# Antibody substitutions against a bacterial ribonuclease H-like protein

The target is a 14.7 kDa ribonuclease H-like protein from bacteria.

Target sequence: MERLKVYVDGASRGNPGDAGIGIVMLDENGNVVKEMSDYIGQTTNNIAEYTALIIALKEALEMGCEEIEVFSDSELMVKQINGQYQIKNEGIKRLYSQVVQLMKEFRSFSINHVRREYNKRADELANEGIDMALGDEEVIDI

Starting antibody Fv: VH: QVQLQESGPGLVKPSETLSLTCTVSGFSISHHVIHWVRQAPGKGLEWLGVILSPRFPIYNTPFTSRLTISVDTSKNQFSLKLSSVTAADTAVYYCARESRAGHFHWGQGTLVTVSS VL: EIVLTQSPDFQSVTPKEKVTITCRASQSVNVFVHWYQQKPDQSPKLLIKHASELASGIPSRFSGSGSGTDFTLTINSLEAEDAATYYCQQLIDFILTFGQGTKLEIK

This is the structural model for those sequences.
């Protein structure tokens, strides 16, 4: 896929708390070509958002994507990546540095904020990642 | 039952690649976070790395050039490869699952000796 | 990287004494420090999670305290079975580090 539109979401149940990521990839015609859902351990909302983005960019590159348009409901992350906000948190700085390196691999990169109601599927996938991990924990404890 | 089982060769020659597998039973590896930790004889615990998703391993800095951590979800397995080994890489190697309650569920560990 | 420094490295102790082990983090880790006990030829065993929460099945003579950069593991009335090596551990932003360990031996 040479061109992709990618929706990303990181979810955390607590700050920090159990965290997951959700990713939806669309081709240029709007067809869903990939969905991803994972549990990533316990972390903060912001770390989960950056983690979802990194995983999405890596997967898009593996799929042969050259031009990528990313959508996120994290206004903070979008503004940080677009150079509008400073990053002071050391954990976020490390993830941000990876994003910058990955961005250079694309012929074209953009990231835009969307309202949460327009990011529902990515949010569902992030929560599914958490729910699968929590479901396993209940079985293990019985 | 939840079980983490390390497996691999007990002896590896210097300059070769150490390969280990952690087999998980009782749950899906795609639902959990697995770390690799090692302990040289008489020494402390040393973190090697973690894998957050198939595309996002994170390595401890000294190992970034030699270490590969990967996952095979179809076999419910995590793998570790450490290249160009020396006697300093002789250790007990553990895989450890991060639980949501903040503790680690440790495998039994497997000793790998690097010797000609 | 966050460095955890334990004190002491080694201590020879008499049964029924109170033992205190400290762990100092190079940066604040809030309460996200865990303590493990490791006996020879065994995997590490969780004692304390989140600085002060006693893990399931651990005797009440074990306790933990601290936040920020300074953490303490306490064993009230040491028993012979407590001879082991103890590690503090932190996990922030996916990076796992351990203290260098504290070995307790019985006199």
């Amino acid at each position: 896929m040479e061109r992709l539109k990618v929706y990303v979401d990181g979810a955390s149940r607590g700050n920090p708390g159990d965290a997951g990521i959700g990713i939806v990839m669309l081709d240029e015609n709007g067809n869903v070509v990939k969905e991803m859902s994972d549990y990533i351990g316990q972390t903060t909302n912001n770390i989960a958002e950056y983690t979802a983005l990194i995983i999405a960019l890596k997967e898009a590159l593996e799929m042969g994507c050259e031009e990528i348009e990313v959508f996120s409901d994290s206004e903070l992350m979008v503004k940080q990546i677009n150079g509008q906000y400073q990053i002071k948190n050391e954990g976020i700085k490390r993830l941000y540095s990876q994003v910058v390196q990955l961005m250079k691999e694309f012929r074209s990169f953009s990231i835009n904020h969307v309202r949460r109601e327009y990011n529902k599927r990515a949010d569902e996938l992030a929560n599914e990642g958490i729910d699968m991990a929590l479901g396993d924990e209940e079985v293990i404890d019985i | 039952q939840v079980q983490l089982q390390e497996s691999g060769p007990g002896l590896v020659k210097p300059s070769e690649t150490l390969s280990l597998t952690c087999t998980v039973s009782g749950f899906s590896i795609s639902h959990h976070v697995i770390h690799w930790v090692r302990q040289a004889p008489g020494k402390g615990l040393e973190w090697l790395g973690v894998i957050l998703s198939p595309r996002f391993p994170i390595y401890n800095t000294p190992f970034t050039s030699r270490l590969t951590i990967s996952v095979d979800t179809s076999k419910n397995q995590f793998s570790l490869k450490l290249s160009s080994v020396t006697a300093a890489d002789t250790a007990v190697y553990y895989c450890a699952r991060e639980s949501r309650a903040g503790h680690f569920h440790w495998g039994q560990g497997t000793l790998v000796t690097v010797s000609s | 990287e966050i460095v955890l420094t334990q004190s002491p490295d080694f201590q020879s102790v008499t049964p029924k004494e109170k033992v205190t082990i400290t762990c100092r983090a190079s940066q604040s880790v809030n309460v996200f420090v865990h303590w493990y006990q490791q006996k020879p030829d065994q995997s590490p065993k969780l004692l304390i999670k989140h600085a002060s929460e006693l893990a399931s099945g651990i005797p009440s003579r074990f306790s933990g305290s601290g936040s920020g950069t300074d953490f303490t593991l306490t064993i009230n009335s040491l028993e012979a079975e407590d001879a082991a090596t103890y590690y503090c551990q932190q996990l922030i932003d996916f990076i796992l580090t351990f203290g260098q360990g504290t070995k307790l031996e019985i006199k």

All structures and changes in binding described here are computational predictions, and none has been checked by measurement.

## 1. Positions H:55 and L:93

The variant with R to S at position H:55 and D to Y at position L:93 is predicted to engage the target far less strongly than the starting design, which remains the running best. (H: and L: mark the heavy and light chains, each numbered sequentially; target residues have no prefix.)

In CDR-H2, the long, positive H:R55 forms salt bridges with E59 and E62. Serine keeps the backbone hydrogen bond to K58 but reaches neither glutamate. In CDR-L3, tyrosine keeps contact with I47 and loses G91. The missing salt bridges are the likelier cause, although neither substitution is tested alone.

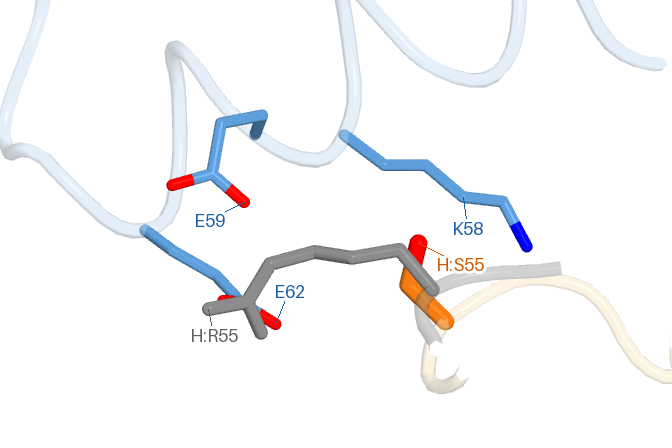
R to S at position H:55 near K58, E59 and E62, with the old side chain gray, the new one orange and target residues blue. Dashes in these pictures mark polar contacts in a single prediction; only those that persist from model to model count as bonds in the text.

## 2. Positions H:53 and H:99

Predicted binding after S to N at position H:53 and S to G at position H:99 is better than that of the running best. Both substitutions carry forward.

Asparagine still rests against I55 from CDR-H2, and its amide adds a hydrogen bond to D38. H:H31 also bonds to D38, leaving D136. In CDR-H3, position H:99 only grazes E137 before and after, while H:R100 loses its D18 salt bridge and Q42 hydrogen bond. The new bonds to D38 may outweigh these losses.

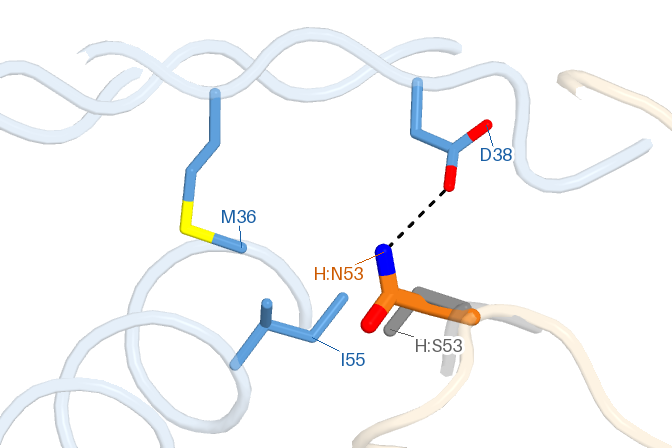
S to N at position H:53, with M36, D38 and I55.

## 3. Position H:100

Scoring R to P at position H:100 suggests far poorer binding, so arginine stays.

H:R100 lies against L134 and E137, hydrogen bonding to the backbone of the first and, through its own backbone, to the second. Proline has no hydrogen bond donor and restricts the backbone, which may not suit CDR-H3 as it stands. The variant cannot be placed reliably, so its contacts are unknown.

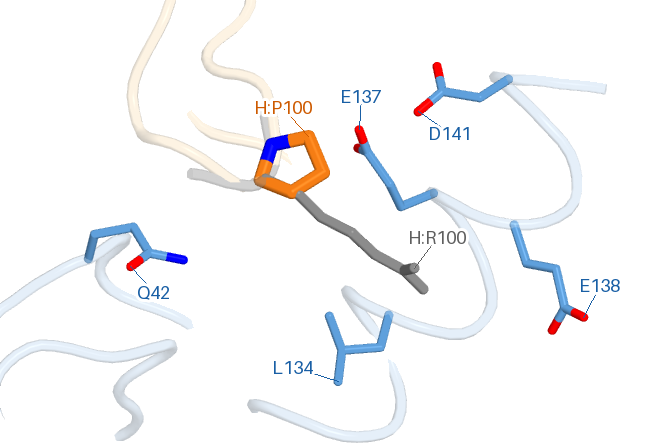
R to P at position H:100, overlaid on the earlier pose near L134 and E137.

## 4. Positions H:97 and H:99

Calculations indicate that R to Q at position H:97 with G to S at position H:99 is roughly neutral toward complex formation. The running best is unchanged.

In CDR-H3, H:R97 forms salt bridges with E137 and D141 and touches I140. Glutamine offers just a hydrogen bond to E137, while the restored serine remains marginal. A neutral polar contact may suffice at H:97, unless the two substitutions offset each other.

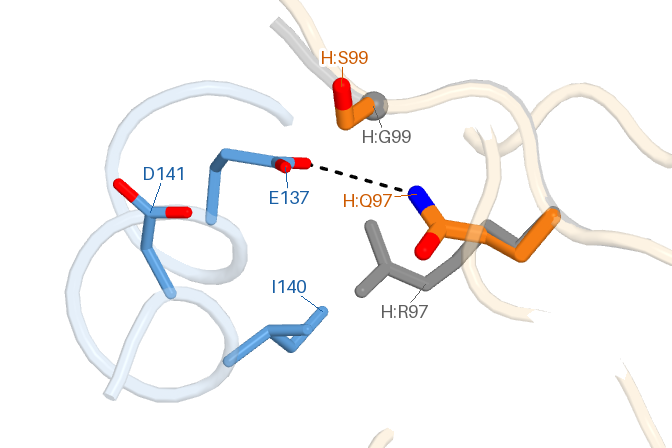
R to Q at position H:97 and G to S at position H:99, with E137, I140 and D141.

## 5. Positions H:27 and H:31

With F to M at position H:27 and H to W at position H:31, the binder is expected to engage the target far less strongly than the running best. Neither is kept.

Both sit in CDR-H1. Methionine touches E137 where phenylalanine touched I140. Tryptophan spreads over D38, Y39, G129, M132 and A133 but loses histidine's hydrogen bond to D38. H:H32 also loses its bond to D136, and H:R97 its contacts with I140 and D141. Broader packing apparently fails to repay the lost polar interactions.

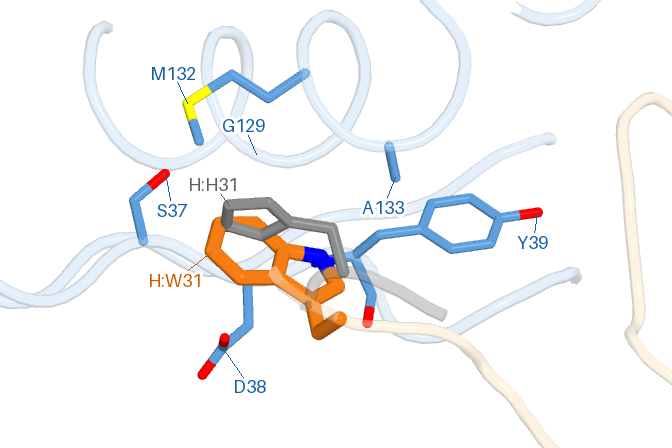
H to W at position H:31, with D38, Y39, G129, M132 and A133.

## 6. Position H:56

Modelled binding after F to M at position H:56 is better than that of the running best, and methionine carries forward.

Phenylalanine at this CDR-H2 position contacts T51, I54, I55, L95 and Q98. Methionine keeps only T51, I54 and I55, while H:L52 now meets I40. A flexible hydrophobic chain may fit this helical surface more comfortably than a rigid ring, letting the loop settle.

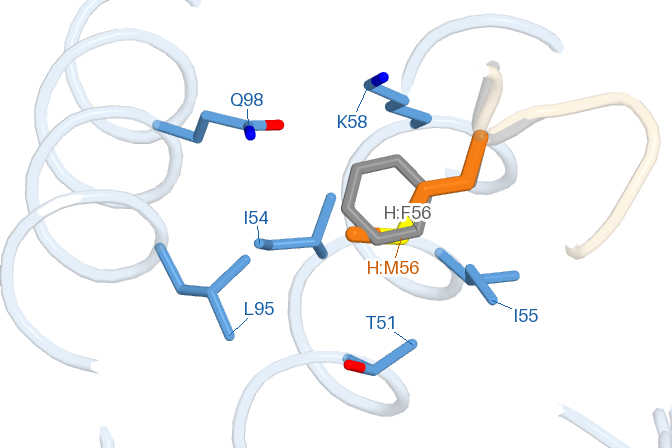
F to M at position H:56, with T51, I54, I55, L95 and Q98.

## 7. Positions L:93 and L:95

Scoring D to T at position L:93 with I to Q at position L:95 suggests much poorer binding. Both are dropped.

In CDR-L3, threonine retains I47 but loses G91. Glutamine packs against and hydrogen bonds to R94, which isoleucine scarcely reached. These contacts do not explain so large a decline.

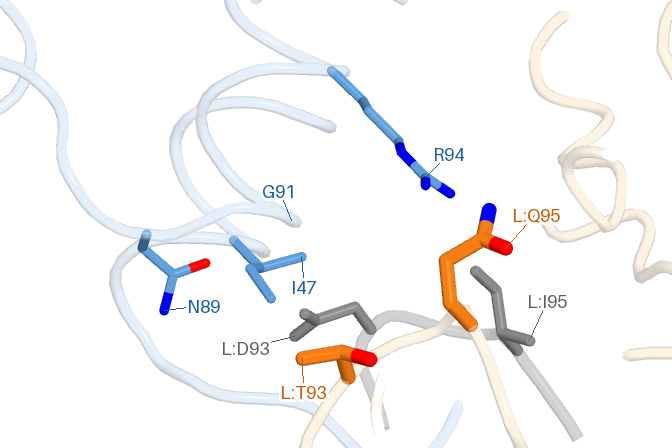
D to T at position L:93 and I to Q at position L:95, with I47, G91 and R94.

## 8. Position H:100

Calculations indicate that R to P at position H:100, now alongside H:M56, strongly disfavors complex formation. The running best stands.

Here arginine merely leans on L134, and the proline variant has no dependable pose. That contact alone hardly accounts for the loss, so loop shape may matter.

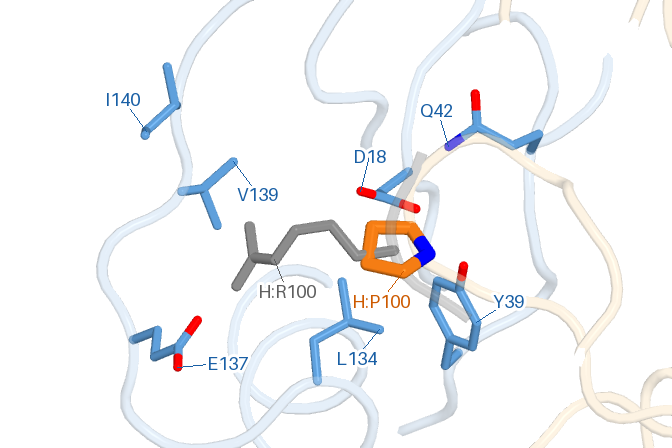
R to P at position H:100, overlaid on the earlier pose near D18, Y39 and L134.

## 9. Position H:100

The variant with R to M at position H:100 is predicted to engage the target far less strongly than the running best and is set aside.

Methionine could in principle replace arginine's packing against L134, yet no reliable complex emerges. Length and flexibility seem insufficient; the loop may need arginine's charge near the acidic D18 and E137.

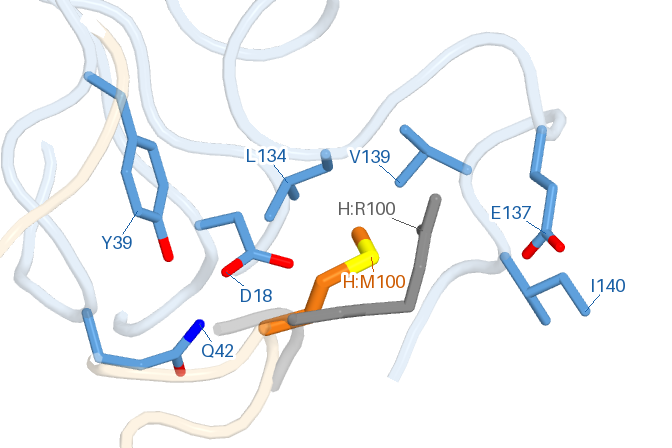
R to M at position H:100, overlaid on the earlier pose near D18, L134 and E137.

## 10. Position H:100

Computed binding after R to V at position H:100 is far worse than that of the running best, which is retained.

Short, branched valine replaces the arginine that reaches L134, and the binding geometry becomes uncertain. Like proline and methionine, it removes a positive charge, a plausible common cause.

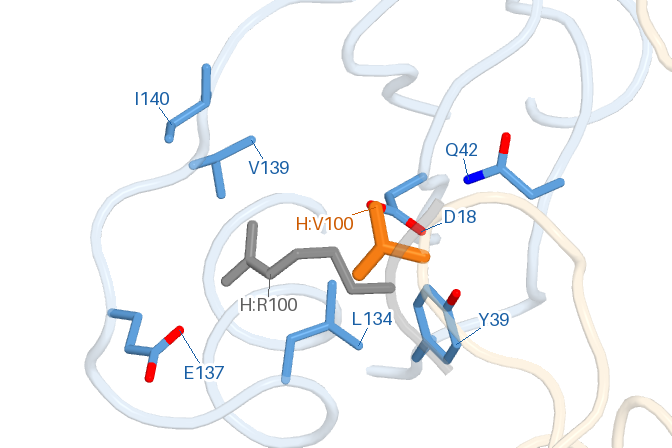
R to V at position H:100, overlaid on the earlier pose near D18, L134 and E137.

## 11. Positions H:100 and L:91

Scoring R to P at position H:100 with L to G at position L:91 suggests far poorer binding. Neither carries forward.

Beforehand, H:R100 contacts L134, and L:L91 in CDR-L3 just brushes Q42. The variant yields no trustworthy pose. Removing the leucine side chain evidently does not compensate for the change in CDR-H3.

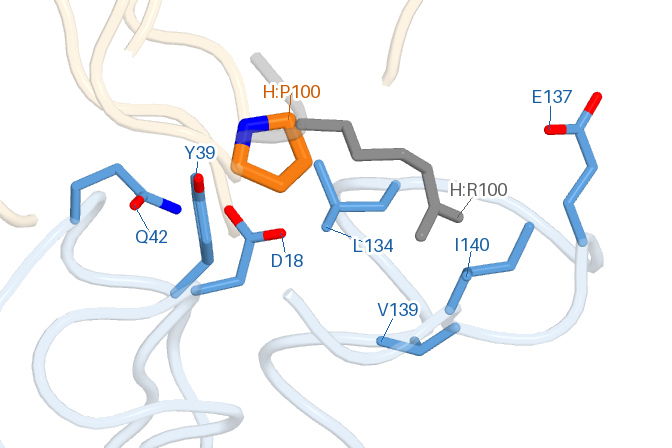
R to P at position H:100, overlaid on the earlier pose near Q42 and L134.

## 12. Positions H:32 and H:53

Calculations indicate that H to F at position H:32 with N to D at position H:53 strongly disfavors complex formation. The running best stays.

H:H32 in CDR-H1 only skims D38 and A133, whereas H:N53 hydrogen bonds to D38 and touches I55. Aspartate would put a negative charge beside D38, and phenylalanine adds nonpolar bulk nearby. Repulsion is plausible, but with paired substitutions and no reliable pose it remains an inference.

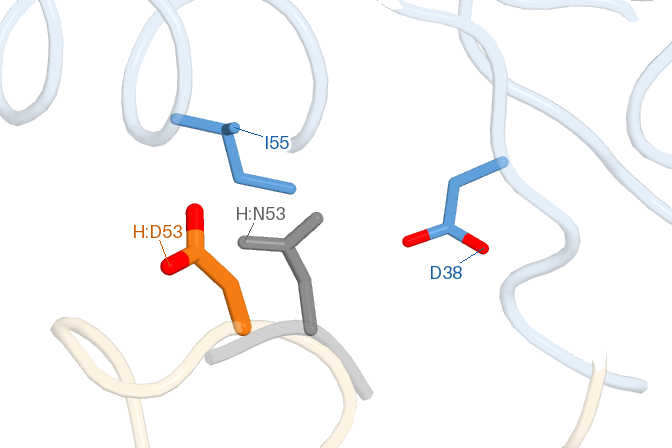
N to D at position H:53, overlaid on the earlier pose near D38 and I55.

## 13. Positions H:100 and H:101

The variant with R to P at position H:100 and A to R at position H:101 is predicted to engage the target more strongly than the running best, and replaces it.

Where arginine touched only L134, proline nestles among D18, Y39, A133, L134 and E137. H:R101 keeps alanine's backbone hydrogen bond to D18 and adds packing against L134. Elsewhere, H:F27 gains V139, H:H31 gains Y39 and H:R55 gains I55, while L:D93 loses G91.

Design 8 differs only at H:101, so the new arginine is what makes proline acceptable, perhaps by restoring the loop's positive charge. A substitution's value can depend on its neighbor.

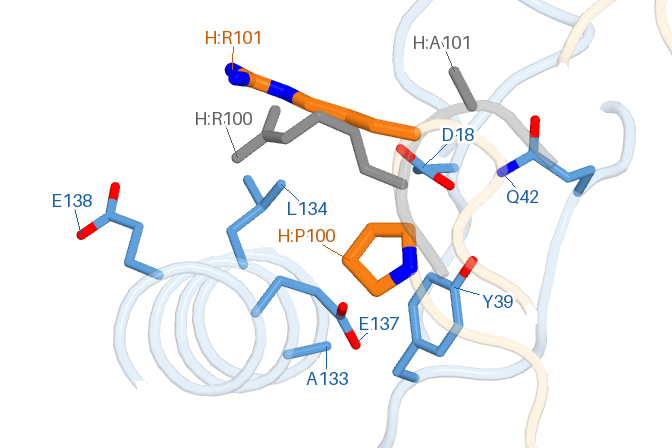
R to P at position H:100 and A to R at position H:101, with D18, Y39, A133, L134 and E137.

## 14. Position L:95

Predicted binding after I to L at position L:95 is on par with that of the running best, so isoleucine stays.

Both isomers make only glancing contact with R94, consistent with little change.

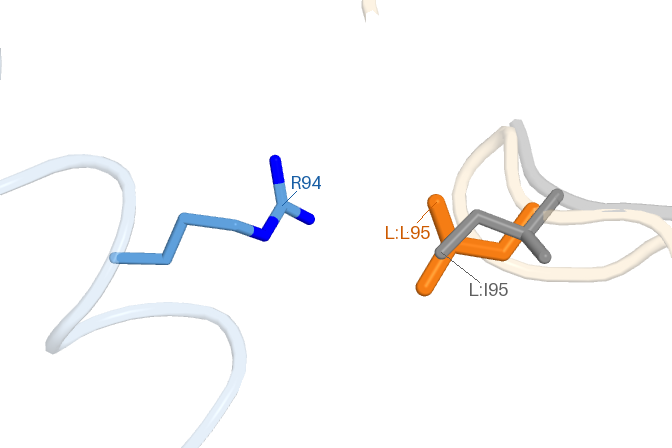
I to L at position L:95, with R94.

## What the predictions favor

Design 13 is the overall best, with far better predicted binding than the start and a confidently modelled interface. It carries H:N53, H:M56, H:G99, H:P100 and H:R101.

Final sequence: VH: QVQLQESGPGLVKPSETLSLTCTVSGFSISHHVIHWVRQAPGKGLEWLGVILNPRMPIYNTPFTSRLTISVDTSKNQFSLKLSSVTAADTAVYYCAREGPRGHFHWGQGTLVTVSS VL: EIVLTQSPDFQSVTPKEKVTITCRASQSVNVFVHWYQQKPDQSPKLLIKHASELASGIPSRFSGSGSGTDFTLTINSLEAEDAATYYCQQLIDFILTFGQGTKLEIK

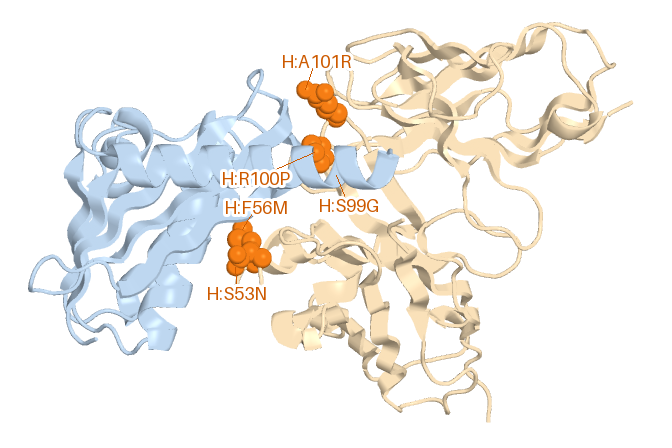
The final complex, with the target pale blue, the binder pale orange and side chains that differ from the start as orange spheres.

The predictions favor positive charges and hydrogen bond donors facing the target's acidic residues: H:R55 at E59 and E62, and H:H31 and H:N53 at D38. At H:97, facing E137, glutamine may serve as well as arginine. Against T51, I54 and I55, they prefer methionine to phenylalanine at H:56, while H:V33, H:L52 and L:F94 provide hydrophobic cover for I40. In CDR-H3, they favor proline at H:100 when arginine accompanies it at H:101.

They disfavor replacing H:R100 with an uncharged residue without that neighboring arginine. Paired substitutions also caution, less conclusively, against a short side chain at H:55, an acid at H:53, tryptophan at H:31 and replacing L:D93, which in the final model hydrogen bonds to Q42 and T43.